Client: A glutamate on a glycine-rich loop of my target lies against both chains of my antibody Fv. The target is an SRPBCC family protein from Gammaproteobacteria.

Its sequence is: MTQRLQICETLPLPIDVAFARLADHQRLGAALGVPVKRTRDGEGDVNGLGSVRTIGFRPLEVDETITRFDPPSRIDYRISRGSPLRDHRASIIFSANGNATEVTWNIEFDTTPRLLGPVVNRALGLGLRHALRKIGRSA

The starting Fv is: VH: EVQLQQSGPELVKPGASVKMSCKASGYTFTDSVIHWNKQSHGKSLEWIGYIIPRFGIPGYNHKFKGKATLTVDKSSSTAYMDVRTLTSEDSAVYYCGRTLPGGEFYWGQGTTLTVSS VL: DVLMTQTPLSLPVSLGDQASISCRSSQTLLPYSGNNYLEWYLQKPGQSPKLLIYKTSNRFSGVPDRFSGSGSGTDFTLKISRVEAEDLGVYYCFQFIGFRGTFGGGTKLEIK

A model of the two together, with the target as the first chain:
Amino acid sequence: MTQRLQICETLPLPIDVAFARLADHQRLGAALGVPVKRTRDGEGDVNGLGSVRTIGFRPLEVDETITRFDPPSRIDYRISRGSPLRDHRASIIFSANGNATEVTWNIEFDTTPRLLGPVVNRALGLGLRHALRKIGRSA
Amino acid sequence: EVQLQQSGPELVKPGASVKMSCKASGYTFTDSVIHWNKQSHGKSLEWIGYIIPRFGIPGYNHKFKGKATLTVDKSSSTAYMDVRTLTSEDSAVYYCGRTLPGGEFYWGQGTTLTVSS
Amino acid sequence: DVLMTQTPLSLPVSLGDQASISCRSSQTLLPYSGNNYLEWYLQKPGQSPKLLIYKTSNRFSGVPDRFSGSGSGTDFTLKISRVEAEDLGVYYCFQFIGFRGTFGGGTKLEIK
């Protein structure tokens, strides 16, 4: 059964700043409290199209590849290696709201076993929402 | 050795469509982004779009959206471009290319398309 | 879309001359990482383009040091300190900010 997760947060940041913070692979890792290393540079921007971030420690590393990079409004990515999540796809959508930014983070995936899906969904939802609030509070 | 081998020349009539290929070798096909470019005779290059072979996800220059369709076959390490509703303005050399880490960009040899009545 | 305006369209030179080619973008090419991702290519007759300069100023492997790139924001320059016969051909600038790529119109470097 496909899991769907949508996180909506308003960050007290201008859209270009919100985009820059979430686009930075290492800064996002710091906000999540997990190790993140950029293992392939993107095109047009080191964190842009085709860039890869490696998340975690050996042997539990996950790679994510940026599949769309459309400043200031949208980033898409997918898991490209190392996760039990199947058919994973994600988008981060940015919309200006005055001097603030509405961030909508959509994630879809399957798991094996299927009963793991709701647990992973809840854990991701809590973790990503916390990371967004942390990024929004930073100076 | 990295190579991008493109299909041979095409001579087609207006209104038809054509599918040209770009076969990759010497690297892991799914670890790249493939770009397509158009060059009309005596003119500059135009960027058509990209495709991410691992996922089959294309992105298009708005000028070519609906005109060109980018696909991949991972099992044969081949990228494809379909160009539809051909006119004489579509006569050009079409290049595929890829970027490697560190900025290196490899071009295929080009496919010449001639649209003639 | 980002428009790339290249000047001059034709640049006649004598061998040994310094040559300078300009590329101007319709918007700033500074990506969010702070790097300018502007590339320069040379296309000789009957050949595919070949990369000369990436990230505005970095020479690609095997490119002679008489080639240099500079610029930032909207204005970018390729210089050839002493033109040799092998340098003749058409030069293109290229940018890929976001998910859209744009080439300049080309500059033909040719003998007077």
């Amino acid at each position: 059964m496909t899991q769907r997760l949508q996180i909506c947060e308003t960050l007290p940041l201008p859209i270009d700043v919100a985009f820059a913070r979430l686009a930075d692979h290492q800064r996002l890792g710091a906000a999540l409290g997990v190790p993140v290393k950029r293992t392939r540079d993107g095109e047009g921007d080191v964190n842009g199209l085709g860039s890869v971030r490696t998340i975690g420690f050996r042997p539990l590393e996950v790679d994510e590849t940026i599949t769309r990079f459309d400043p200031p409004s949208r980033i898409d990515y997918r898991i490209s290696r190392g996760s039990p999540l199947r058919d994973h796809r994600a988008s981060i959508i940015f919309s200006a709201n005055g001097n603030a930014t509405e961030v909508t983070w959509n994630i879809e995936f399957d798991t094996t076993p299927r009963l793991l899906g709701p647990v992973v969904n809840r854990a991701l939802g809590l973790g990503l929402r916390h990371a967004l609030r942390k990024i929004g509070r930073s100076a | 050795e990295v190579q991008l081998q493109q299909s041979g020349p095409e001579l087609v009539k207006p209104g038809a469509s054509v599918k040209m290929s770009c076969k990759a070798s010497g690297y892991t096909f799914t670890d790249s982004v493939i770009h397509w470019n158009k060059q009309s005779h005596g003119k500059s290059l135009e960027w058509i779009g990209y495709i991410i072979p691992r996922f089959g996800i294309p992105g298009y220059n708005h000028k070519f959206k609906g005109k060109a369709t980018l696909t991949v076959d991972k099992s044969s390490s081949t990228a494809y471009m379909d160009v539809r509703t051909l006119t004489s303005e579509d006569s050009a050399v079409y290049y595929c290319g890829r970027t490697l880490p560190g900025g290196e960009f490899y071009w295929g040899q080009g496919t010449t398309l001639t649209v003639s009545s | 879309d980002v428009l790339m305006t290249q000047t001059p369209l034709s640049l006649p030179v004598s061998l040994g001359d310094q040559a300078s080619i300009s590329c101007r973008s319709s918007q700033t090419l500074l990506p969010y990482s702070g790097n300018n991702y502007l590339e320069w290519y040379l296309q000789k007759p009957g050949q595919s383009p070949k990369l000369l300069i990436y990230k505005t100023s970095n020479r690609f492997s095997g490119v002679p040091d008489r080639f240099s790139g500079s610029g930032s924001g909207t204005d970018f320059t390729l210089k050839i300190s002493r033109v040799e016969a092998e340098d003749l051909g058409v030069y293109y600038c290229f940018q890929f900010i976001g998910f859209r790529g744009t080439f300049g119109g080309g500059t033909k470097l040719e003998i007077k």

Consultant: That is Glu43, numbering sequentially along each chain rather than by an antibody scheme. I label antibody residues heavy or light; the rest are the target's. The site spans that loop, the strands around Thr67 and Arg78, and a helix bearing Asp16. All structures and binding effects here are computed, with nothing measured at the bench.

Client: What happens with glycine in place of heavy Pro101, a CDR-H3 residue with no lasting target contact?

Consultant: Predicted binding is much stronger, and this variant becomes the parent sequence, the base for further swaps. The glycine only grazes Asp41 and Gly42. Light Arg100 gains a hydrogen bond to the Pro71 backbone, while heavy Asp31 loses its salt bridge to Arg40 and light Phe99 its backbone bond to Phe69. Those contacts hardly explain the gain; perhaps removing the rigid proline lets the loop settle better.

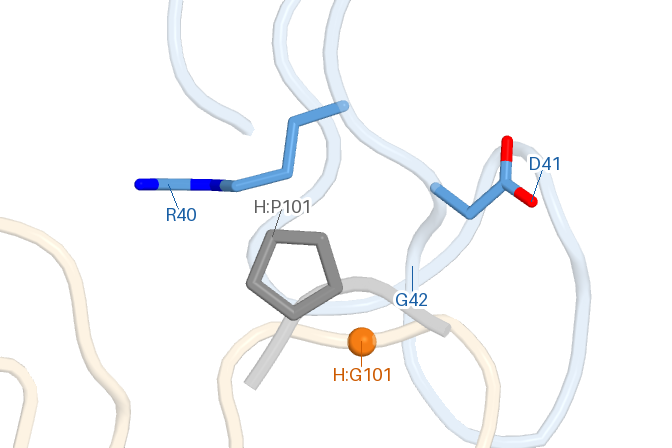
Glycine (orange) in place of heavy Pro101 (gray), with target Arg40, Asp41 and Gly42 in blue. Dashes in these pictures mark polar contacts in a single prediction; the text goes by what most predictions agree on, which may be fewer bonds.

Client: Heavy Phe55 rests on Thr65, Thr67, Arg78 and Ser80. What about leucine in its place?

Consultant: Computed binding goes down sharply, so phenylalanine stays. Leucine keeps Thr65 and Ser80 but loses Thr67 and Arg78, and contacts shift elsewhere, with light Tyr32 losing its hydrogen bond to Asp16. A broad, flat ring probably covers these strands better than a branched side chain.

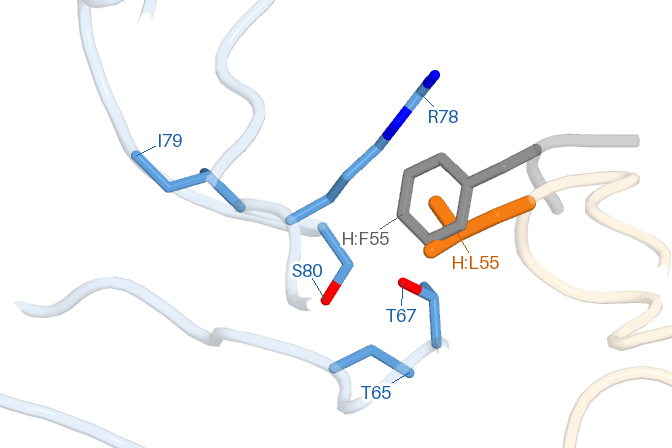
Leucine in place of heavy Phe55, beside target Thr65, Thr67, Arg78 and Ser80.

Client: And arginine in place of light Phe99, which lies against Arg68 and Asp70?

Consultant: Predicted affinity increases, and the swap joins the parent sequence. The arginine forms a salt bridge with Asp70 and still leans on Arg68 despite their like charges, though light Arg100 loses its bond to Pro71. A polar side chain seems to suit this charged patch better than an aromatic ring.

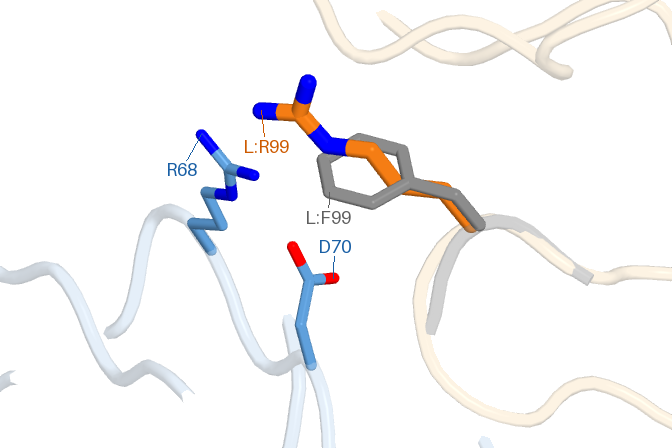
Arginine in place of light Phe99, with target Arg68 and Asp70.

Client: Suppose we combine serine in place of heavy Tyr50, glutamine in place of heavy Gly102 and asparagine in place of light Gly98.

Consultant: The tyrosine touches Leu49 and hydrogen-bonds to the Thr67 backbone, heavy Gly102 shares a backbone bond with Gly42, and light Gly98 skims Phe69, Asp70 and Pro71. This variant is predicted to bind far more weakly and is dropped. Serine scarcely reaches Leu49, glutamine meets Asp41, and both hydrogen bonds disappear, while asparagine changes little. Either heavy swap could plausibly account for the loss.

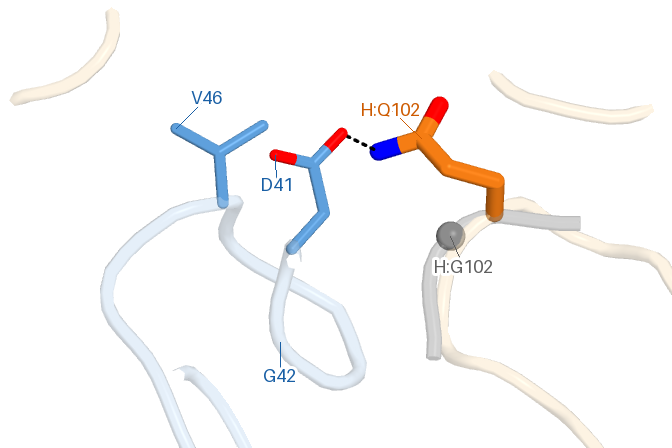
Glutamine in place of heavy Gly102, near target Asp41, Gly42 and Val46.

Client: What about aspartate in place of heavy Tyr50, tyrosine in place of light Leu30 and arginine in place of light Ile97?

Consultant: Heavy Tyr50 holds Leu49 and Thr67, light Leu30 has no regular partner, and light Ile97 sits on Pro71. Predicted binding is greatly reduced, so the parent sequence stands. No reliable pose emerges from which to read new contacts. A charge beside hydrophobic Leu49 may be costly, but the swaps cannot be separated.

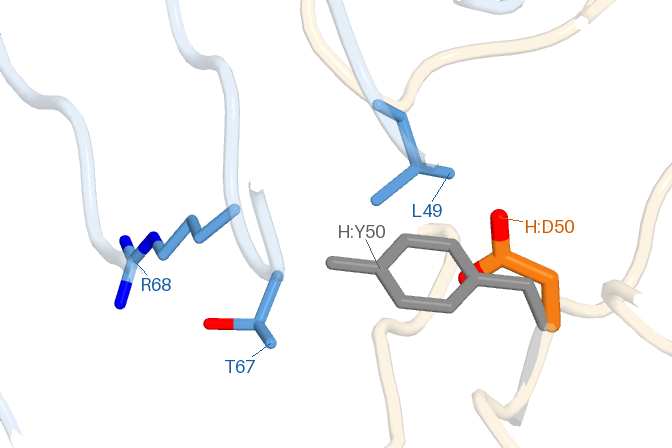
Aspartate in place of heavy Tyr50, overlaid on the earlier design's pose, with target Leu49, Thr67 and Arg68.

Client: Light Asn35 just brushes Val46. How does lysine fare in its place?

Consultant: Predicted binding is essentially unchanged, and the swap is not kept. Lysine finds no steady partner, which suggests that this position is peripheral.

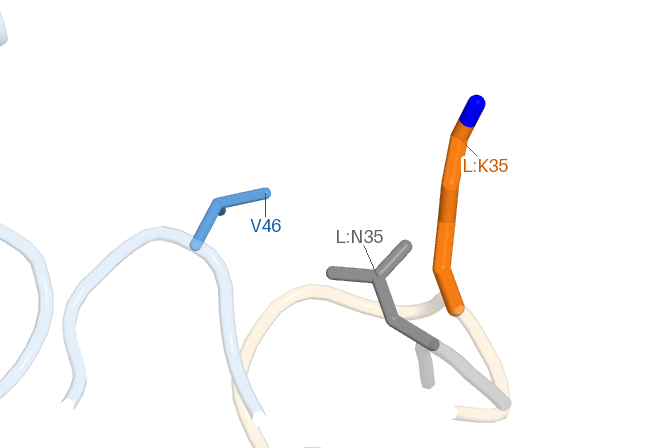
Lysine in place of light Asn35, near target Val46.

Client: Consider valine in place of heavy Ile57, aspartate in place of light Tyr32 and tyrosine in place of light Phe96.

Consultant: Heavy Ile57 contacts Thr67 and Arg78. Light Tyr32 hydrogen-bonds to Asp16 and nestles against Phe19, Ala20 and Pro71, while light Phe96 covers Glu43 and Leu49. Predicted affinity decreases steeply, and the variant is set aside. Its placement on the target is uncertain. I suspect the aspartate, which removes a well-packed ring and would put a negative charge near Asp16, but the other swaps may contribute.

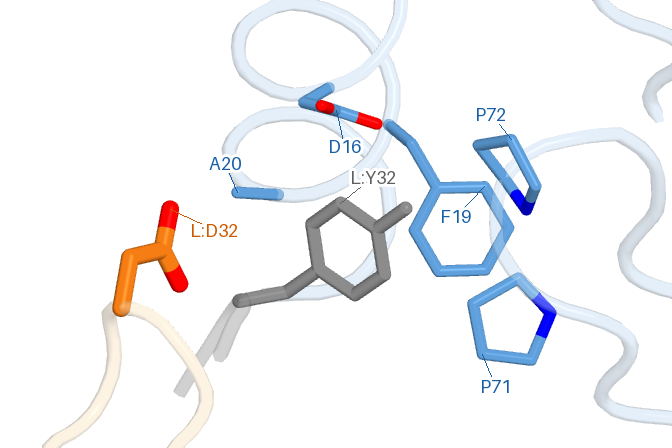
Aspartate in place of light Tyr32, overlaid on the earlier design's pose, with target Asp16, Phe19, Ala20 and Pro71.

Client: Light Tyr37 lies along Gly44, Asp45 and Val46. What does arginine do in its place?

Consultant: Computed binding stays about level, and the parent sequence keeps tyrosine. Arginine retains only the packing against Gly44 and forms no salt bridge with this acidic loop. Opposite charges nearby evidently do not guarantee a gain.

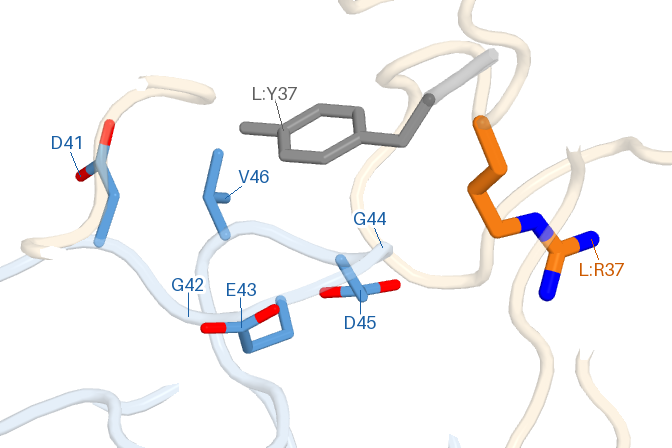
Arginine in place of light Tyr37, along the target loop from Asp41 to Val46.

Client: And alanine in place of heavy Tyr50, leucine in place of heavy Gly101 and threonine in place of light Tyr37?

Consultant: The heavy tyrosine engages Leu49 and Thr67, the glycine grazes Asp41 and Gly42, and the light tyrosine lines Gly44 through Val46. Predicted binding is much weaker, so none is carried forward. There is no trustworthy pose; lost aromatic packing and crowding in CDR-H3 are both possible causes.

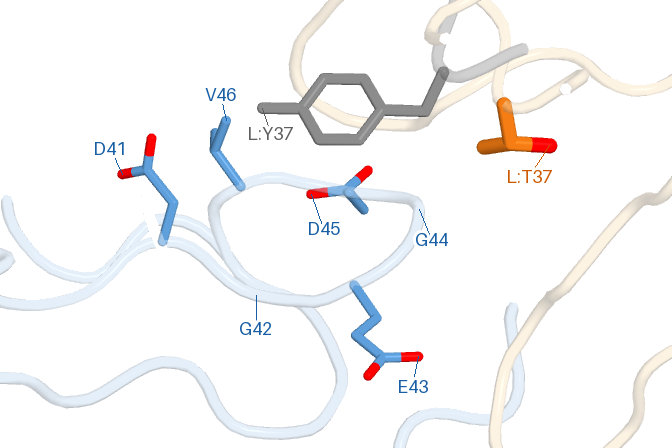
Threonine in place of light Tyr37, with target residues Asp41 through Val46.

Client: How does leucine in place of heavy Phe55 fare in the current parent sequence, where the ring touches Thr67, Arg78 and Ser80?

Consultant: The variant is predicted to bind more weakly and is not adopted. Leucine again settles on Thr65 and Ser80, and light Lys55 loses a salt bridge to Asp41. A loss in both backgrounds supports the idea that reaching Thr67 and Arg78 matters.

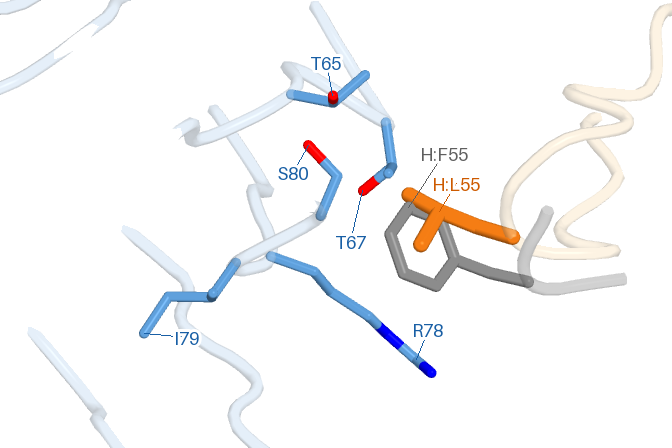
Leucine in place of heavy Phe55, with target Thr65, Thr67, Arg78, Ile79 and Ser80.

Client: What about threonine in place of heavy Val33, lysine in place of heavy Phe105 and phenylalanine in place of light Tyr37?

Consultant: The valine skims Glu43, Leu49 and Gly50, heavy Phe105 has no stable contact, and the tyrosine covers Gly44 through Val46. Predicted binding is improved, and all three enter the parent sequence. Light Phe37 preserves the packing, so the hydroxyl looks dispensable. The threonine and lysine each lightly touch Glu43, and heavy Arg54 now sits near the like-charged Arg81. More polar, positive surroundings may suit Glu43, but no single swap can take the credit.

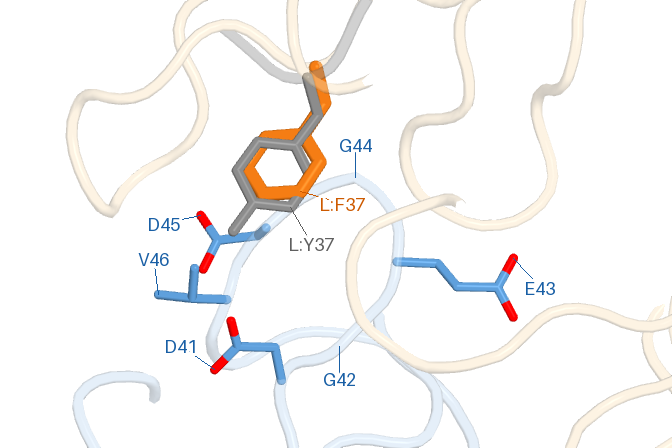
Phenylalanine in place of light Tyr37, beside the target loop from Asp41 to Val46.

Client: Light Arg99 leans on Arg68 and pairs with Asp70. What if tryptophan takes its place?

Consultant: Computed binding goes down, so arginine remains. Tryptophan rests against Asp70 but gives up the salt bridge and the Arg68 contact. As with phenylalanine, a bulky ring seems a poorer match for this polar surface.

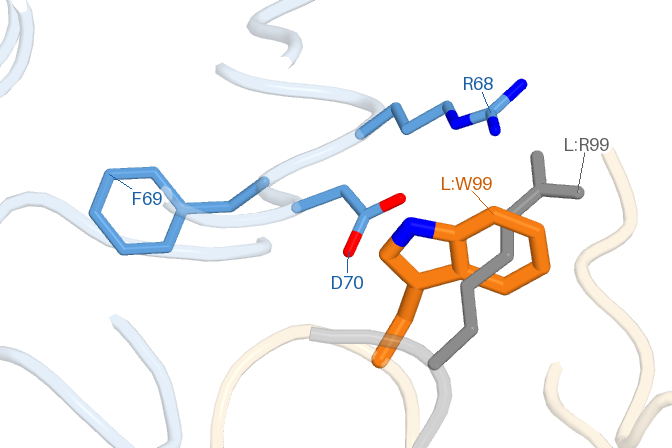
Tryptophan in place of light Arg99, with target Arg68, Phe69 and Asp70.

Client: And histidine in place of light Ser33, whose backbone hydrogen-bonds to Asp45?

Consultant: Predicted affinity is about the same, and serine stays. Histidine keeps that bond, adds hydrogen bonds to Asp45, Asn47 and the Ala20 backbone, and reaches Ala23 and Asp24, while light Arg99 loses its packing against Arg68. The richer contacts do not explain the flat result; perhaps they only repay the cost of displacing water from polar groups.

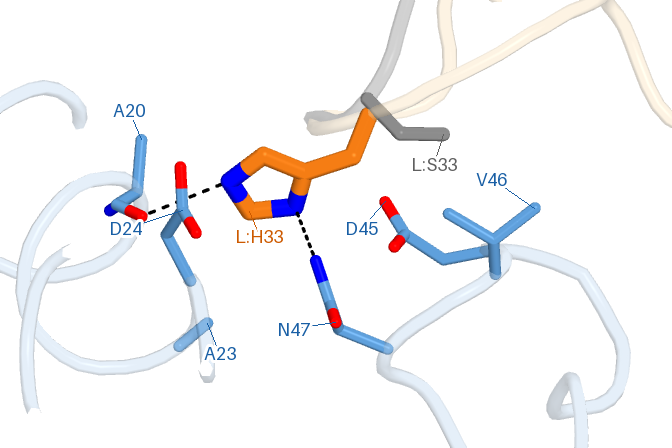
Histidine in place of light Ser33, among target Ala20, Ala23, Asp24, Asp45 and Asn47.

Client: Starting from that same backbone bond to Asp45, what about tyrosine in place of light Ser33?

Consultant: Predicted binding is again effectively unchanged, leaving the parent sequence as it is. The ring lies against Ala20 and Asp45, but the backbone bond goes, and neighbouring light Tyr32 loses its Asp16 hydrogen bond and Phe19 contact. Gains and losses may cancel.

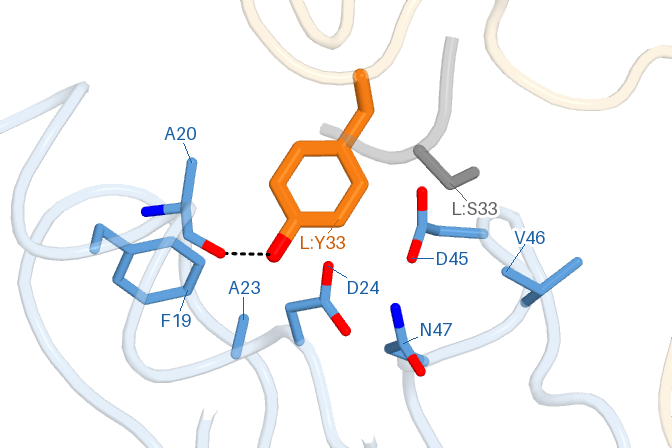
Tyrosine in place of light Ser33, near target Phe19, Ala20 and Asp45.

Client: Take leucine in place of heavy Tyr50, aspartate in place of light Ser33 and glycine in place of light Phe96.

Consultant: The tyrosine meets Leu49 and Thr67, the serine bonds to Asp45, and the phenylalanine covers Glu43 and Leu49. Predicted affinity decreases greatly, and the variant is discarded. No dependable pose is found. Removing both rings from Leu49 could be responsible, as could setting an acid beside Asp45.

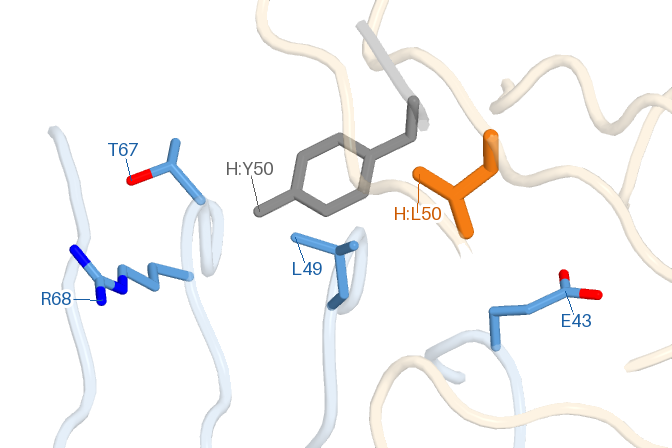
Leucine in place of heavy Tyr50, with target Glu43, Leu49, Thr67 and Arg68.

Client: What happens with threonine in place of light Arg99, given the arginine's Arg68 contact and Asp70 salt bridge?

Consultant: Computed binding holds roughly steady, and arginine is retained. Threonine instead touches Leu49 and hydrogen-bonds to the Phe69 backbone, while light Phe96 gains contact with Gly44. The salt bridge therefore looks replaceable, perhaps because threonine makes its own bond and avoids repulsion from Arg68.

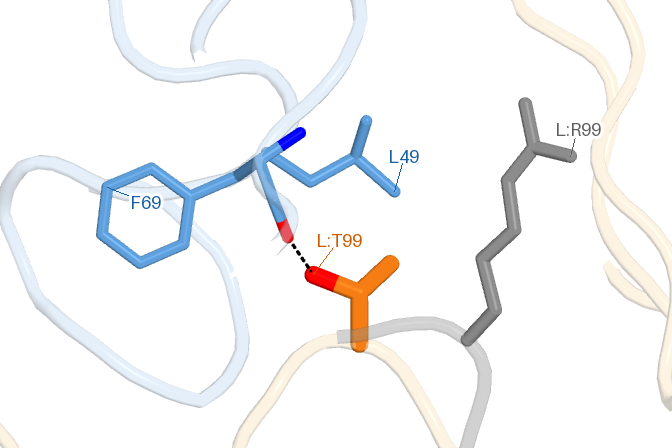
Threonine in place of light Arg99, with the old binder overlaid on the new pose, beside target Leu49 and Phe69.

Client: And arginine in place of heavy Tyr50 on its own, where the tyrosine touches Leu49 and bonds to the Thr67 backbone?

Consultant: Predicted binding is weaker, so tyrosine stays. Arginine still reaches Leu49 but lacks the Thr67 bond. Elsewhere, heavy Thr33 gains a hydrogen bond to Glu43 and light Arg99 stops packing against Arg68. This isolated swap suggests that tyrosine's combination of ring and hydroxyl matters here.

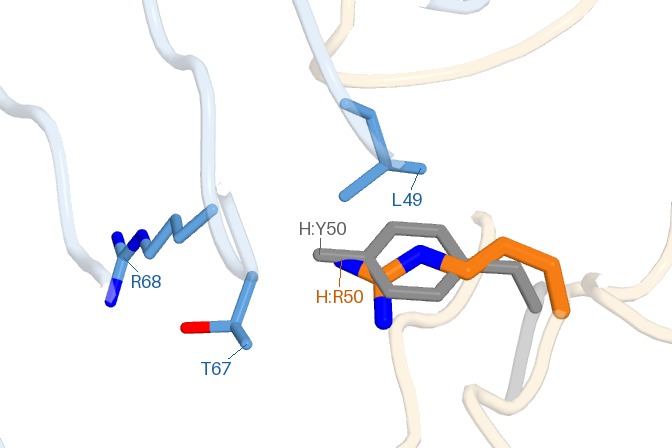
Arginine in place of heavy Tyr50, near target Leu49, Thr67 and Arg68.

Client: Which design comes out best overall?

Consultant: The one carrying heavy Thr33, Gly101 and Lys105 with light Phe37 and Arg99. It is predicted to bind much more tightly than the start, and its interface is modelled with confidence.

Its sequence is: VH: EVQLQQSGPELVKPGASVKMSCKASGYTFTDSTIHWNKQSHGKSLEWIGYIIPRFGIPGYNHKFKGKATLTVDKSSSTAYMDVRTLTSEDSAVYYCGRTLGGGEKYWGQGTTLTVSS VL: DVLMTQTPLSLPVSLGDQASISCRSSQTLLPYSGNNFLEWYLQKPGQSPKLLIYKTSNRFSGVPDRFSGSGSGTDFTLKISRVEAEDLGVYYCFQFIGRRGTFGGGTKLEIK

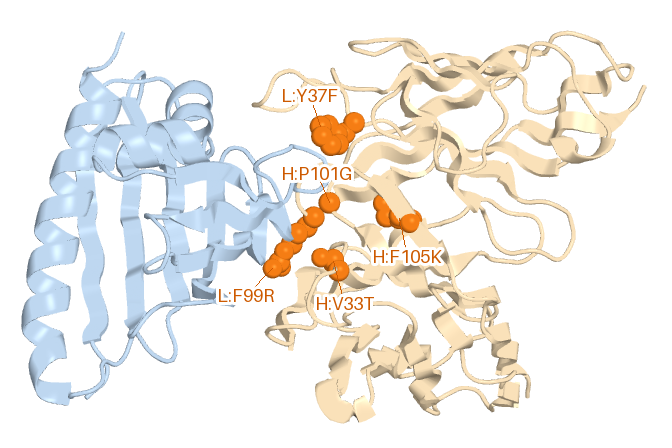
The whole final complex, with the target pale blue, the binder pale orange and side chains that differ from the start as orange spheres.

Client: So what does this target want from a binder?

Consultant: The predictions favor an aromatic framework of contacts. The clearest cases are heavy Tyr50, linking Leu49 to the Thr67 backbone, and heavy Phe55, spread over Thr67, Arg78 and Ser80. Light Tyr32 against the helix and light Phe96 over Glu43 and Leu49 also look worth keeping, though they change only alongside other swaps.

Around the Glu43 loop, they favor flexible glycine over proline at heavy 101, the largest gain from a lone swap. Heavy His35 hydrogen-bonds to Glu43 but is never varied, and heavy Thr33 and Lys105 with light Phe37 are supported only as a set. At light 99, a polar residue, arginine or threonine, is preferred. Light 33, 35 and 37 tolerate the single swaps tried without benefiting.

They argue against bulky aromatics at light 99, leucine at heavy 55, and combinations that strip rings from heavy 50 or light 32. Extra contacts or charges at the rim do not by themselves raise predicted affinity.